# Designing a minibinder for an ABM domain-containing protein from Nitrospirota

Target sequence: MQKGAVRVVARVLAKQNKVEELHAILRGLFGPTRREAGCLSYELLRNEADPTDFTFIETWSSRAAMEAHLTRPHVRQAAMRLPELAAAPLDLRCYANAE

Starting binder sequence: SEAEELLERLEELKKDGQTRFDFIRFMLDVAFVFGKKNKKAYEKIEKILEDELKDDDENIKLSEEAYEEIRDIIKEAQ

Here is the predicted structure of the unmutated complex.
């Protein structure tokens, strides 16, 4: 495990009639996010059993890098769209390796 | 309601032991509740929280003044 690295799991549930629009907004985050200092990986998954469930799996080189990411303009702009697109508030959790 | 849940999370931020991450998480919750619906409320709260976060301390205590301002904004904006 990389020293100081942070794993993040962030779940965004779409409103049923907003799945494609939410997906497009979330895909727009890849370019800007992957260019940020400290972004080691940034992946978007969709729950095979629940197509409204989009889940980011992220790795950041440090807590500071992850926190800076959450305040970036591209993240704030996406977050402002969530009231109309998401069924629930963002579920974001930080993890350490438990092995 | 979403505003009531936000007020409950604000009360948690007053407690000792809150981290920079806890404040950032709350800023995202505010964006969820007020984002495009009430941009003025969102921007006011964001600025207050950013001022509280300027120091690089890992443990941050929300000032009583900031708490009351944010609480009033949430109540008026809902």
């Amino acid at each position: 495990m990389q020293k100081g690295a942070v794993r993040v799991v962030a779940r965004v549930l779409a409103k049923q009639n907003k799945v494609e629009e939410l997906h497009a907004i979330l895909r727009g985050l890849f370019g800007p996010t992957r260019r940020e200092a400290g972004c080691l990986s940034y992946e978007l998954l969709r729950n095979e059993a629940d197509p409204t469930d989009f889940t980011f799996i992220e790795t950041w080189s440090s807590r500071a890098a992850m926190e800076a990411h959450l305040t970036r303009p591209h993240v704030r702009q996406a977050a402002m769209r969530l009231p109309e697109l998401a069924a629930a508030p963002l579920d974001l959790r930080c993890y350490a390796n438990a092995e | 309601s979403e505003a009531e849940e936000l007020l409950e999370r604000l009360e948690e931020l007053k407690k000792d032991g809150q981290t920079r991450f806890d404040f950032i998480r709350f800023m995202l919750d505010v964006a969820f509740v007020f984002g495009k619906k009430n941009k003025k409320a969102y921007e006011k709260i964001e600025k207050i929280l950013e001022d509280e976060l300027k120091d690089d301390d890992e443990n941050i205590k929300l000032s009583e003044e900031a708490y009351e301002e944010i609480r009033d904004i949430i109540k008026e904006a809902q």

All structures here are computed, and each change in binding is a prediction model's judgment of the interface, not a measurement.

## Design 1

R20I is predicted to be damaging. In the starting binder, our first template, R20 on helix 2 only grazes target E67, yet with isoleucine the binder cannot be placed reliably. Losing a positive charge near the glutamate may matter, though so faint a contact explains little.

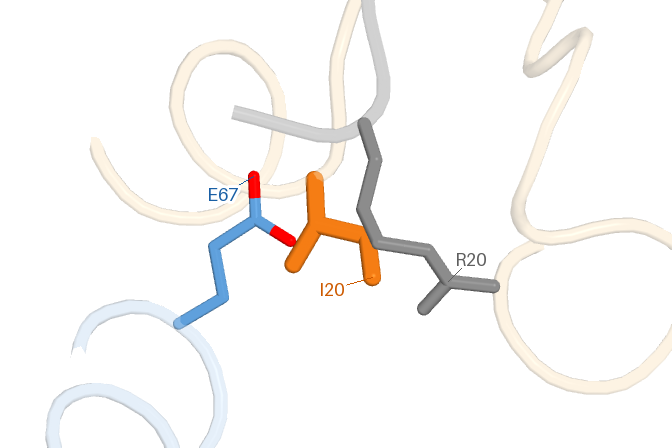
R20I near target E67, with the old side chain gray, the new one orange and target residues blue. Dashes in these pictures mark polar contacts in a single prediction; some don't hold up in repeat predictions, and the text doesn't count them.

## Design 2

With R25K, M27A, L28S and E46D, predicted affinity falls. Binder K25 gains a hydrogen bond to the target's L90 backbone, but the small S28 gives up leucine's contact with target L70, and A27 loses a marginal one with target R76. D46 keeps a salt bridge to R76, while binder E50 loses its own. The reduced hydrophobic contact may outweigh the new bond.

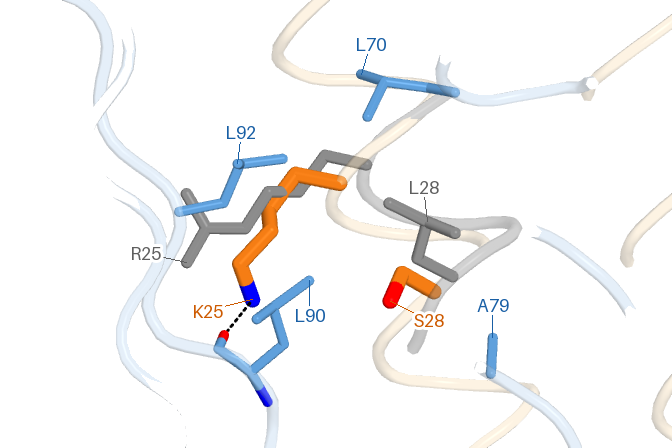
R25K and L28S with target L70, A79, L90 and L92.

## Design 3

R20H, A31W, F32Y and G35M together are expected to hurt greatly, and the modelled complex becomes uncertain. The binder's small A31 and G35 lie near target A79 and M80, respectively, so bulky replacements could crowd that helix. No edit can be blamed individually.

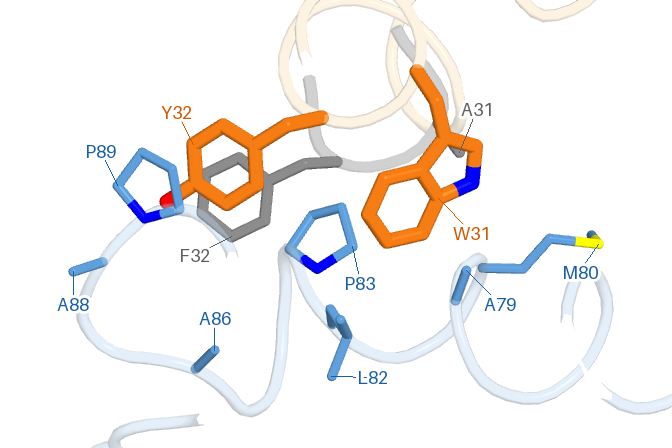
F32Y and A31W with target A79, M80, L82, P83, A86, A88 and P89.

## Design 4

Predicted binding is much weaker with F32L. In the template, F32 on binder helix 2 rests against target L82, P83, A88 and P89, where a helix gives way to a loop. Leucine yields no dependable arrangement, suggesting that this patch needs the reach and flat face of an aromatic ring.

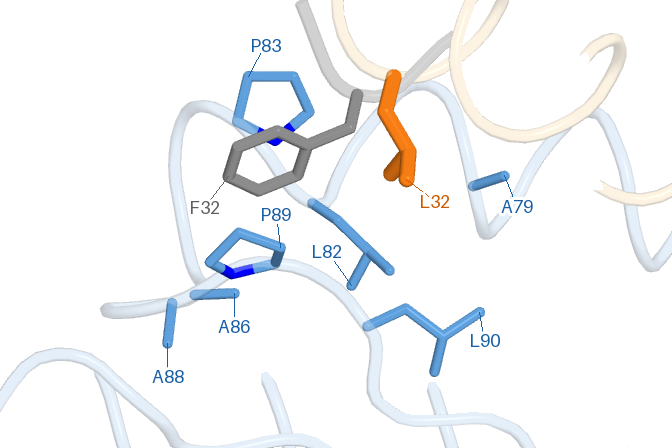
F32L with target A79, L82, P83, A86, A88, P89 and L90.

## Design 5

The combination of R20W, R25P, A31V and F32L is predicted to be severely damaging, and the binder's position is unresolved. F32L is unfavorable even alone, and proline at 25 probably disrupts helix 2 by removing a backbone hydrogen-bond donor.

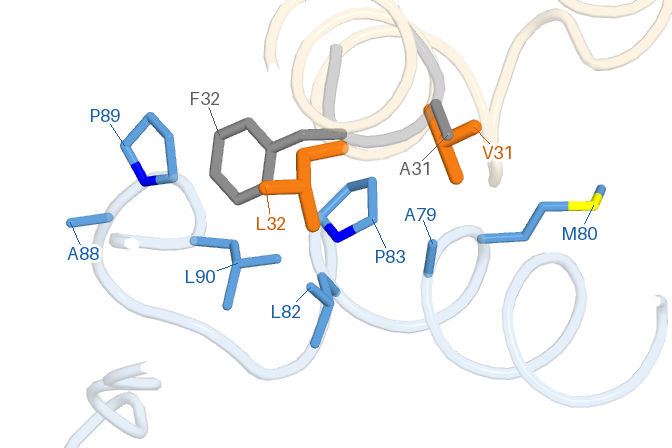
F32L and A31V, laid onto the template's pose, with target A79, M80, L82, P83, A88, P89 and L90.

## Design 6

F32Y alone makes predicted affinity rise sharply. The ring keeps target L82, A88 and P89 and trades P83 for A86. Nearby, binder K36 gains a backbone-to-backbone hydrogen bond with target M80 and loses its salt bridge to target E84. Tyrosine plausibly suits this spot because it preserves the ring while offering a polar tip to the loop. The same edit appears in design 3, so its companions are the likely trouble there. This design becomes the template.

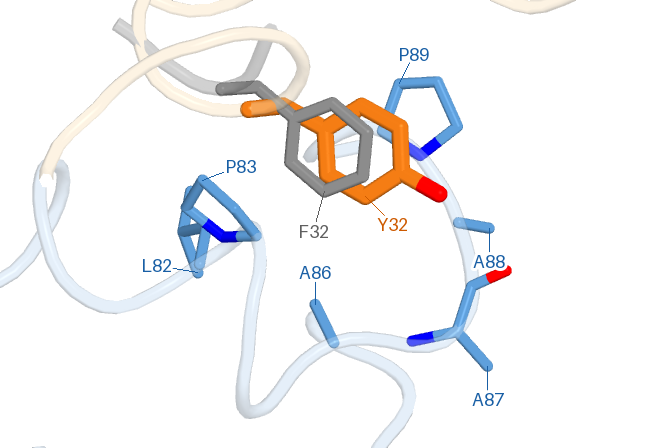
F32Y with target L82, P83, A86, A87, A88 and P89.

## Design 7

R20Y is expected to hurt badly. Binder R20 now lies against target E67, and tyrosine in its place leaves the docking uncertain. As with isoleucine, the result suggests that a flexible, positive side chain suits this acidic neighbor.

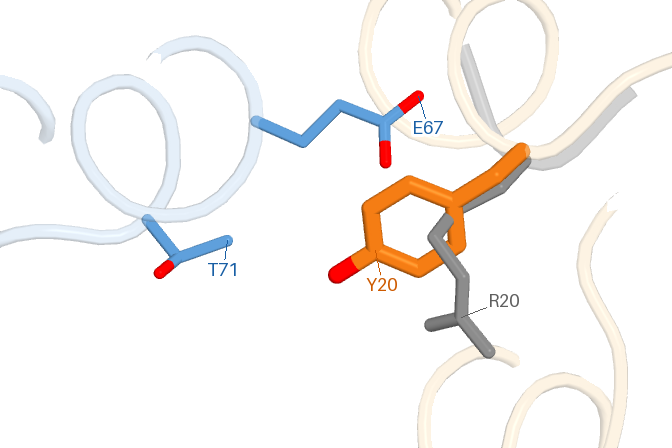
R20Y with target E67 and T71.

## Design 8

R20T, F21W, Y32F and K36E make predicted binding far weaker. Binder T20 still meets target E67, W21 adds target R63 to phenylalanine's partners, and E36 removes a like-charge pairing with target R81. These apparent gains do not explain the drop. Likelier causes are the loss of R20's charge and the reversal of F32Y, which gives up target A86.

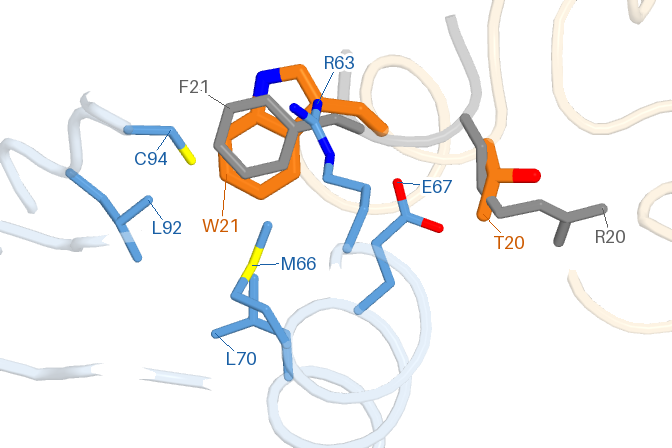
F21W and R20T with target R63, M66, E67, L70, L92 and C94.

## Design 9

E8K is predicted to be tolerated, with essentially no change. Neither side chain at this helix 1 position has lasting contact with the target, which fits the indifference to a charge reversal. The template keeps E8.

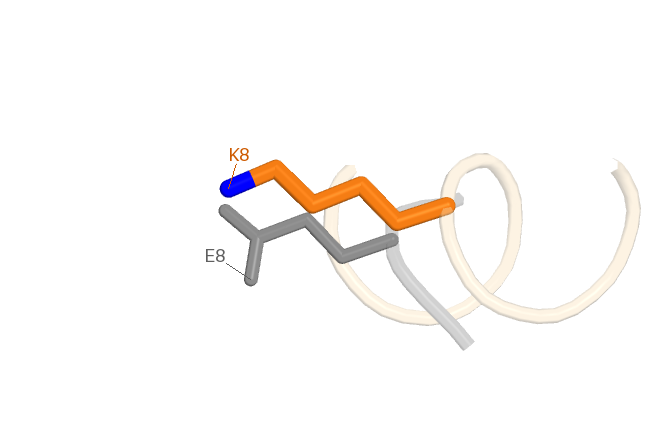
E8K, with no target residue close enough to draw.

## Design 10

Predicted affinity falls steeply with F21W, I24P, Y42N and E50I, and no trustworthy complex emerges. All four replace interface residues: F21 covers target M66, L70, L92 and C94; I24 meets E67, L70 and T71; Y42 touches M80; and E50 pairs with R76. Proline within helix 2 is a strong suspect, but is not tested alone.

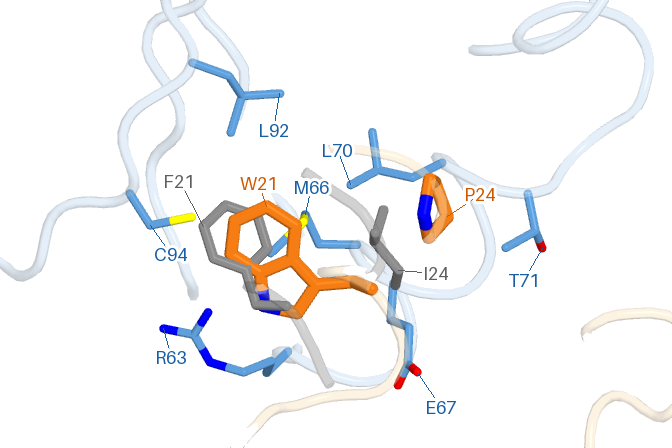
F21W and I24P with target R63, M66, E67, L70, T71, L92 and C94.

## Design 11

L6F, R9E, E52L and Q78A are predicted to be highly damaging. None of the original residues has steady contact with the target, yet the binder's placement becomes unreliable. The contacts offer no explanation, although an effect on the binder's own fold is possible.

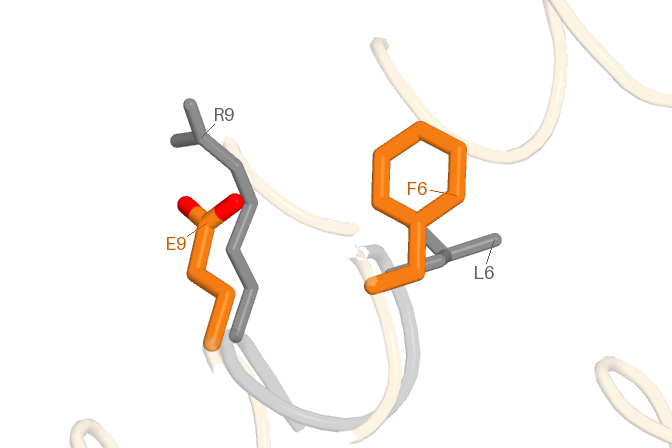
L6F and R9E, laid onto the template's pose, with no target residue close enough to draw.

## Design 12

With R71K, predicted binding is about the same. This conservative swap on binder helix 4 keeps the positive charge, and neither residue engages the target. The edit is not carried forward.

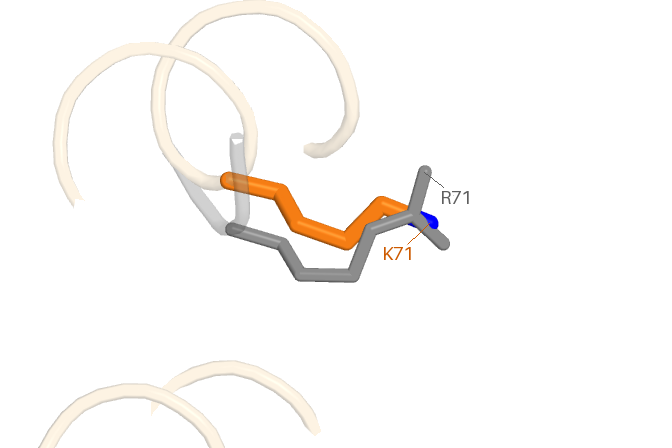
R71K, with no target residue close enough to draw.

## Design 13

R25W, A31M, Y32F and K39N are expected to hurt substantially, leaving the binding geometry in doubt. In the template, R25 hydrogen-bonds to the target's L92 backbone, A31 sits against target A79, and K39 against target M80. Disturbing these while also undoing F32Y gives several possible causes.

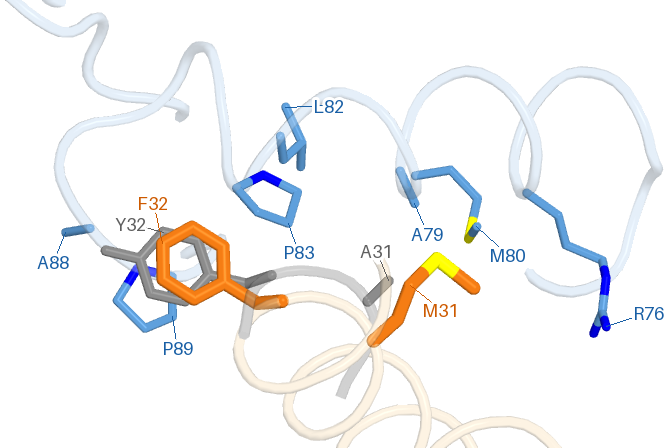
Y32F and A31M with target R76, A79, M80, L82, P83, A88 and P89.

## Design 14

K36M causes a large fall in predicted affinity. Methionine in this binder loop removes the like charge beside target R81 and contacts both M80 and R81, but the backbone hydrogen bond to M80 disappears. Binder A31, Y32 and K39 also lose target A79, A86 and M80, respectively. A new salt bridge from binder R20 to target E67 does not compensate, and the scattered losses suggest a shift in how the binder sits.

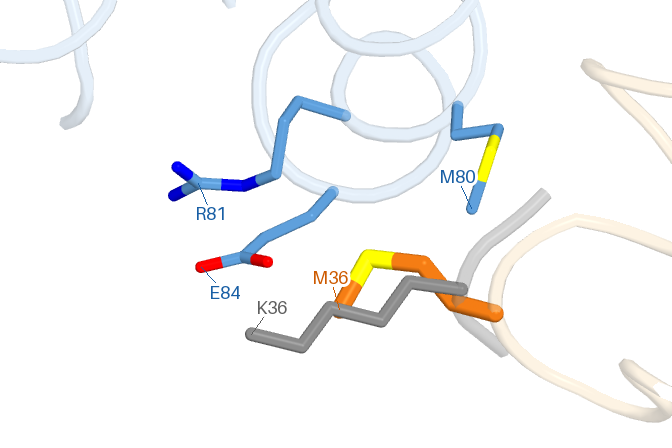
K36M with target M80, R81 and E84.

## Design 15

Predicted binding is far weaker after E46Q. On binder helix 3, E46 lies along target R76 and forms a salt bridge with it, whereas neutral glutamine only brushes it. Binder A31 loses target A79, and Y32 slips from A86 and A88 toward P83, although K36 regains its bridge to target E84. A firm hold on R76 may help seat the whole interface.

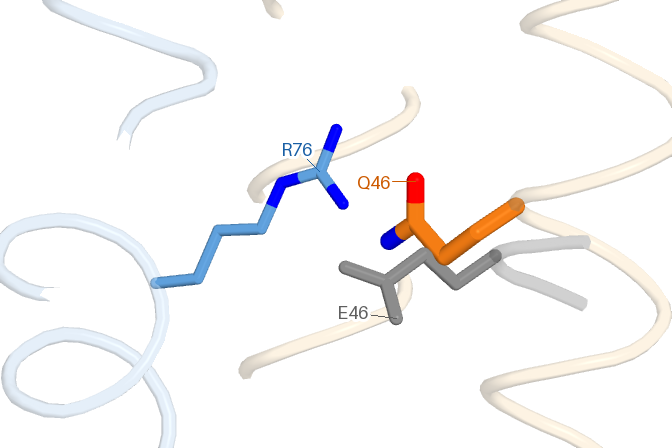
E46Q with target R76.

## Design 16

L28Y, E46F, L53S and D57P are predicted to be strongly advantageous. Where binder L28 reaches only target L70, Y28 spans L70, V75, A79 and L90 and hydrogen-bonds to the L70 backbone. F46 lies against target T71 and R76, so a ring can apparently hold the arginine even though the salt bridges from positions 46 and 50 are gone. S53 makes no stable target contact, and P57 just grazes target E67.

Binder F21 also gains target R93, while R25 exchanges its hydrogen bond to L92 for simple contact. The two new rings are the likeliest contributors, but neither is isolated. All four edits enter the template.

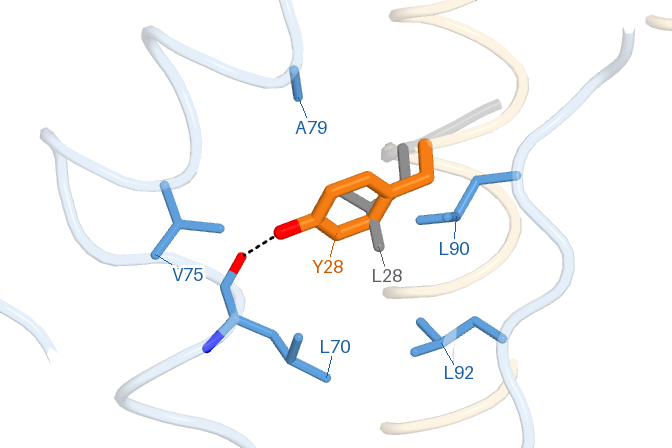
L28Y with target L70, V75, A79, L90 and L92.

## Design 17

Y28F, Y32F, F46E and E52N make predicted affinity fall. Both phenylalanines retain the tyrosines' neighbors, but lose hydrogen bonds to the target backbone: at L70 for position 28, and at A87, a bond present in the current template, for position 32. E46 restores the R76 salt bridge but gives up target T71, and N52 stays off the interface. The hydroxyls probably matter, though the edit at 46 may share responsibility.

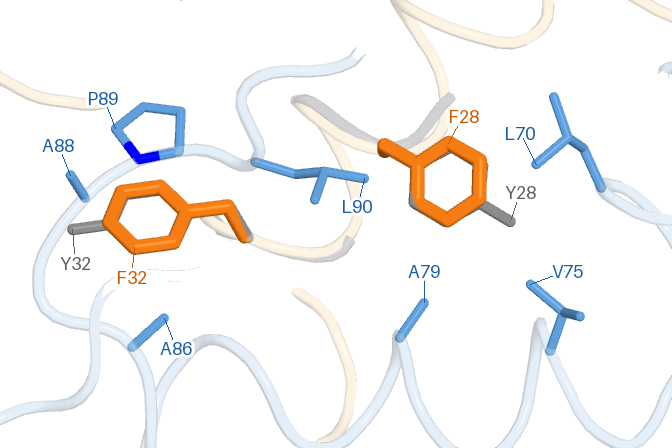
Y32F and Y28F with target L70, V75, A79, A86, A88, P89 and L90.

## The final binder

Design 16 is the best overall, with a confidently modelled interface and far stronger predicted binding than the start. It carries L28Y, F32Y, E46F, L53S and D57P.

Final sequence: SEAEELLERLEELKKDGQTRFDFIRFMYDVAYVFGKKNKKAYEKIFKILEDESKDDPENIKLSEEAYEEIRDIIKEAQ

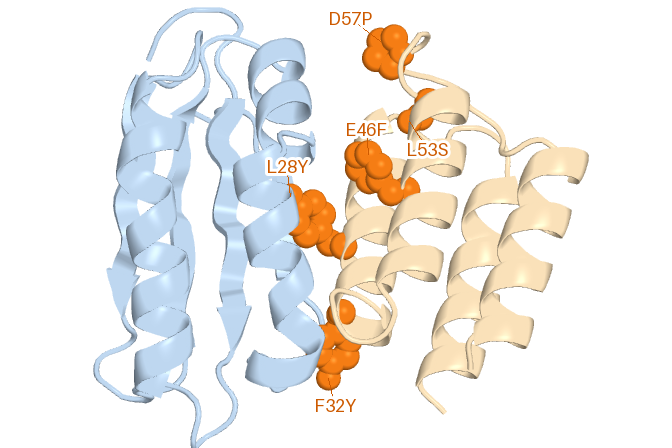
The final complex, with the target pale blue, the binder pale orange and side chains that differ from the start as orange spheres.

## What this target wants

The predictions favor a binder helix that lays hydrophobic side chains across the target's helical, loop and strand surface. Binder F21 covers target M66, L70 and L92 through C94, with I24 beside it at L70 and T71. Tyrosines at 28 and 32 combine broad ring contact with hydrogen bonds to the target backbone at L70 and A87. The evidence is clearest at 32, where single edits place tyrosine above phenylalanine and leucine far below.

Around this core, the models prefer arginine at binder position 20, facing target E67, and lysine at 36, whose backbone bonds to target M80. Position 46 appears to need a side chain that engages target R76, through negative charge or, in the best design, an aromatic face. Alanine at 31 fits against target A79, while K39 and Y42 flank M80.

The predictions argue against isoleucine or tyrosine at 20, leucine at 32, methionine at 36 and glutamine at 46. Prolines in helix 2, larger residues at 31 and serine at 28 also look unfavorable, though they appear only in combinations. Positions away from the target deserve care too: two single swaps there are neutral, but one group of four is predicted to be very costly.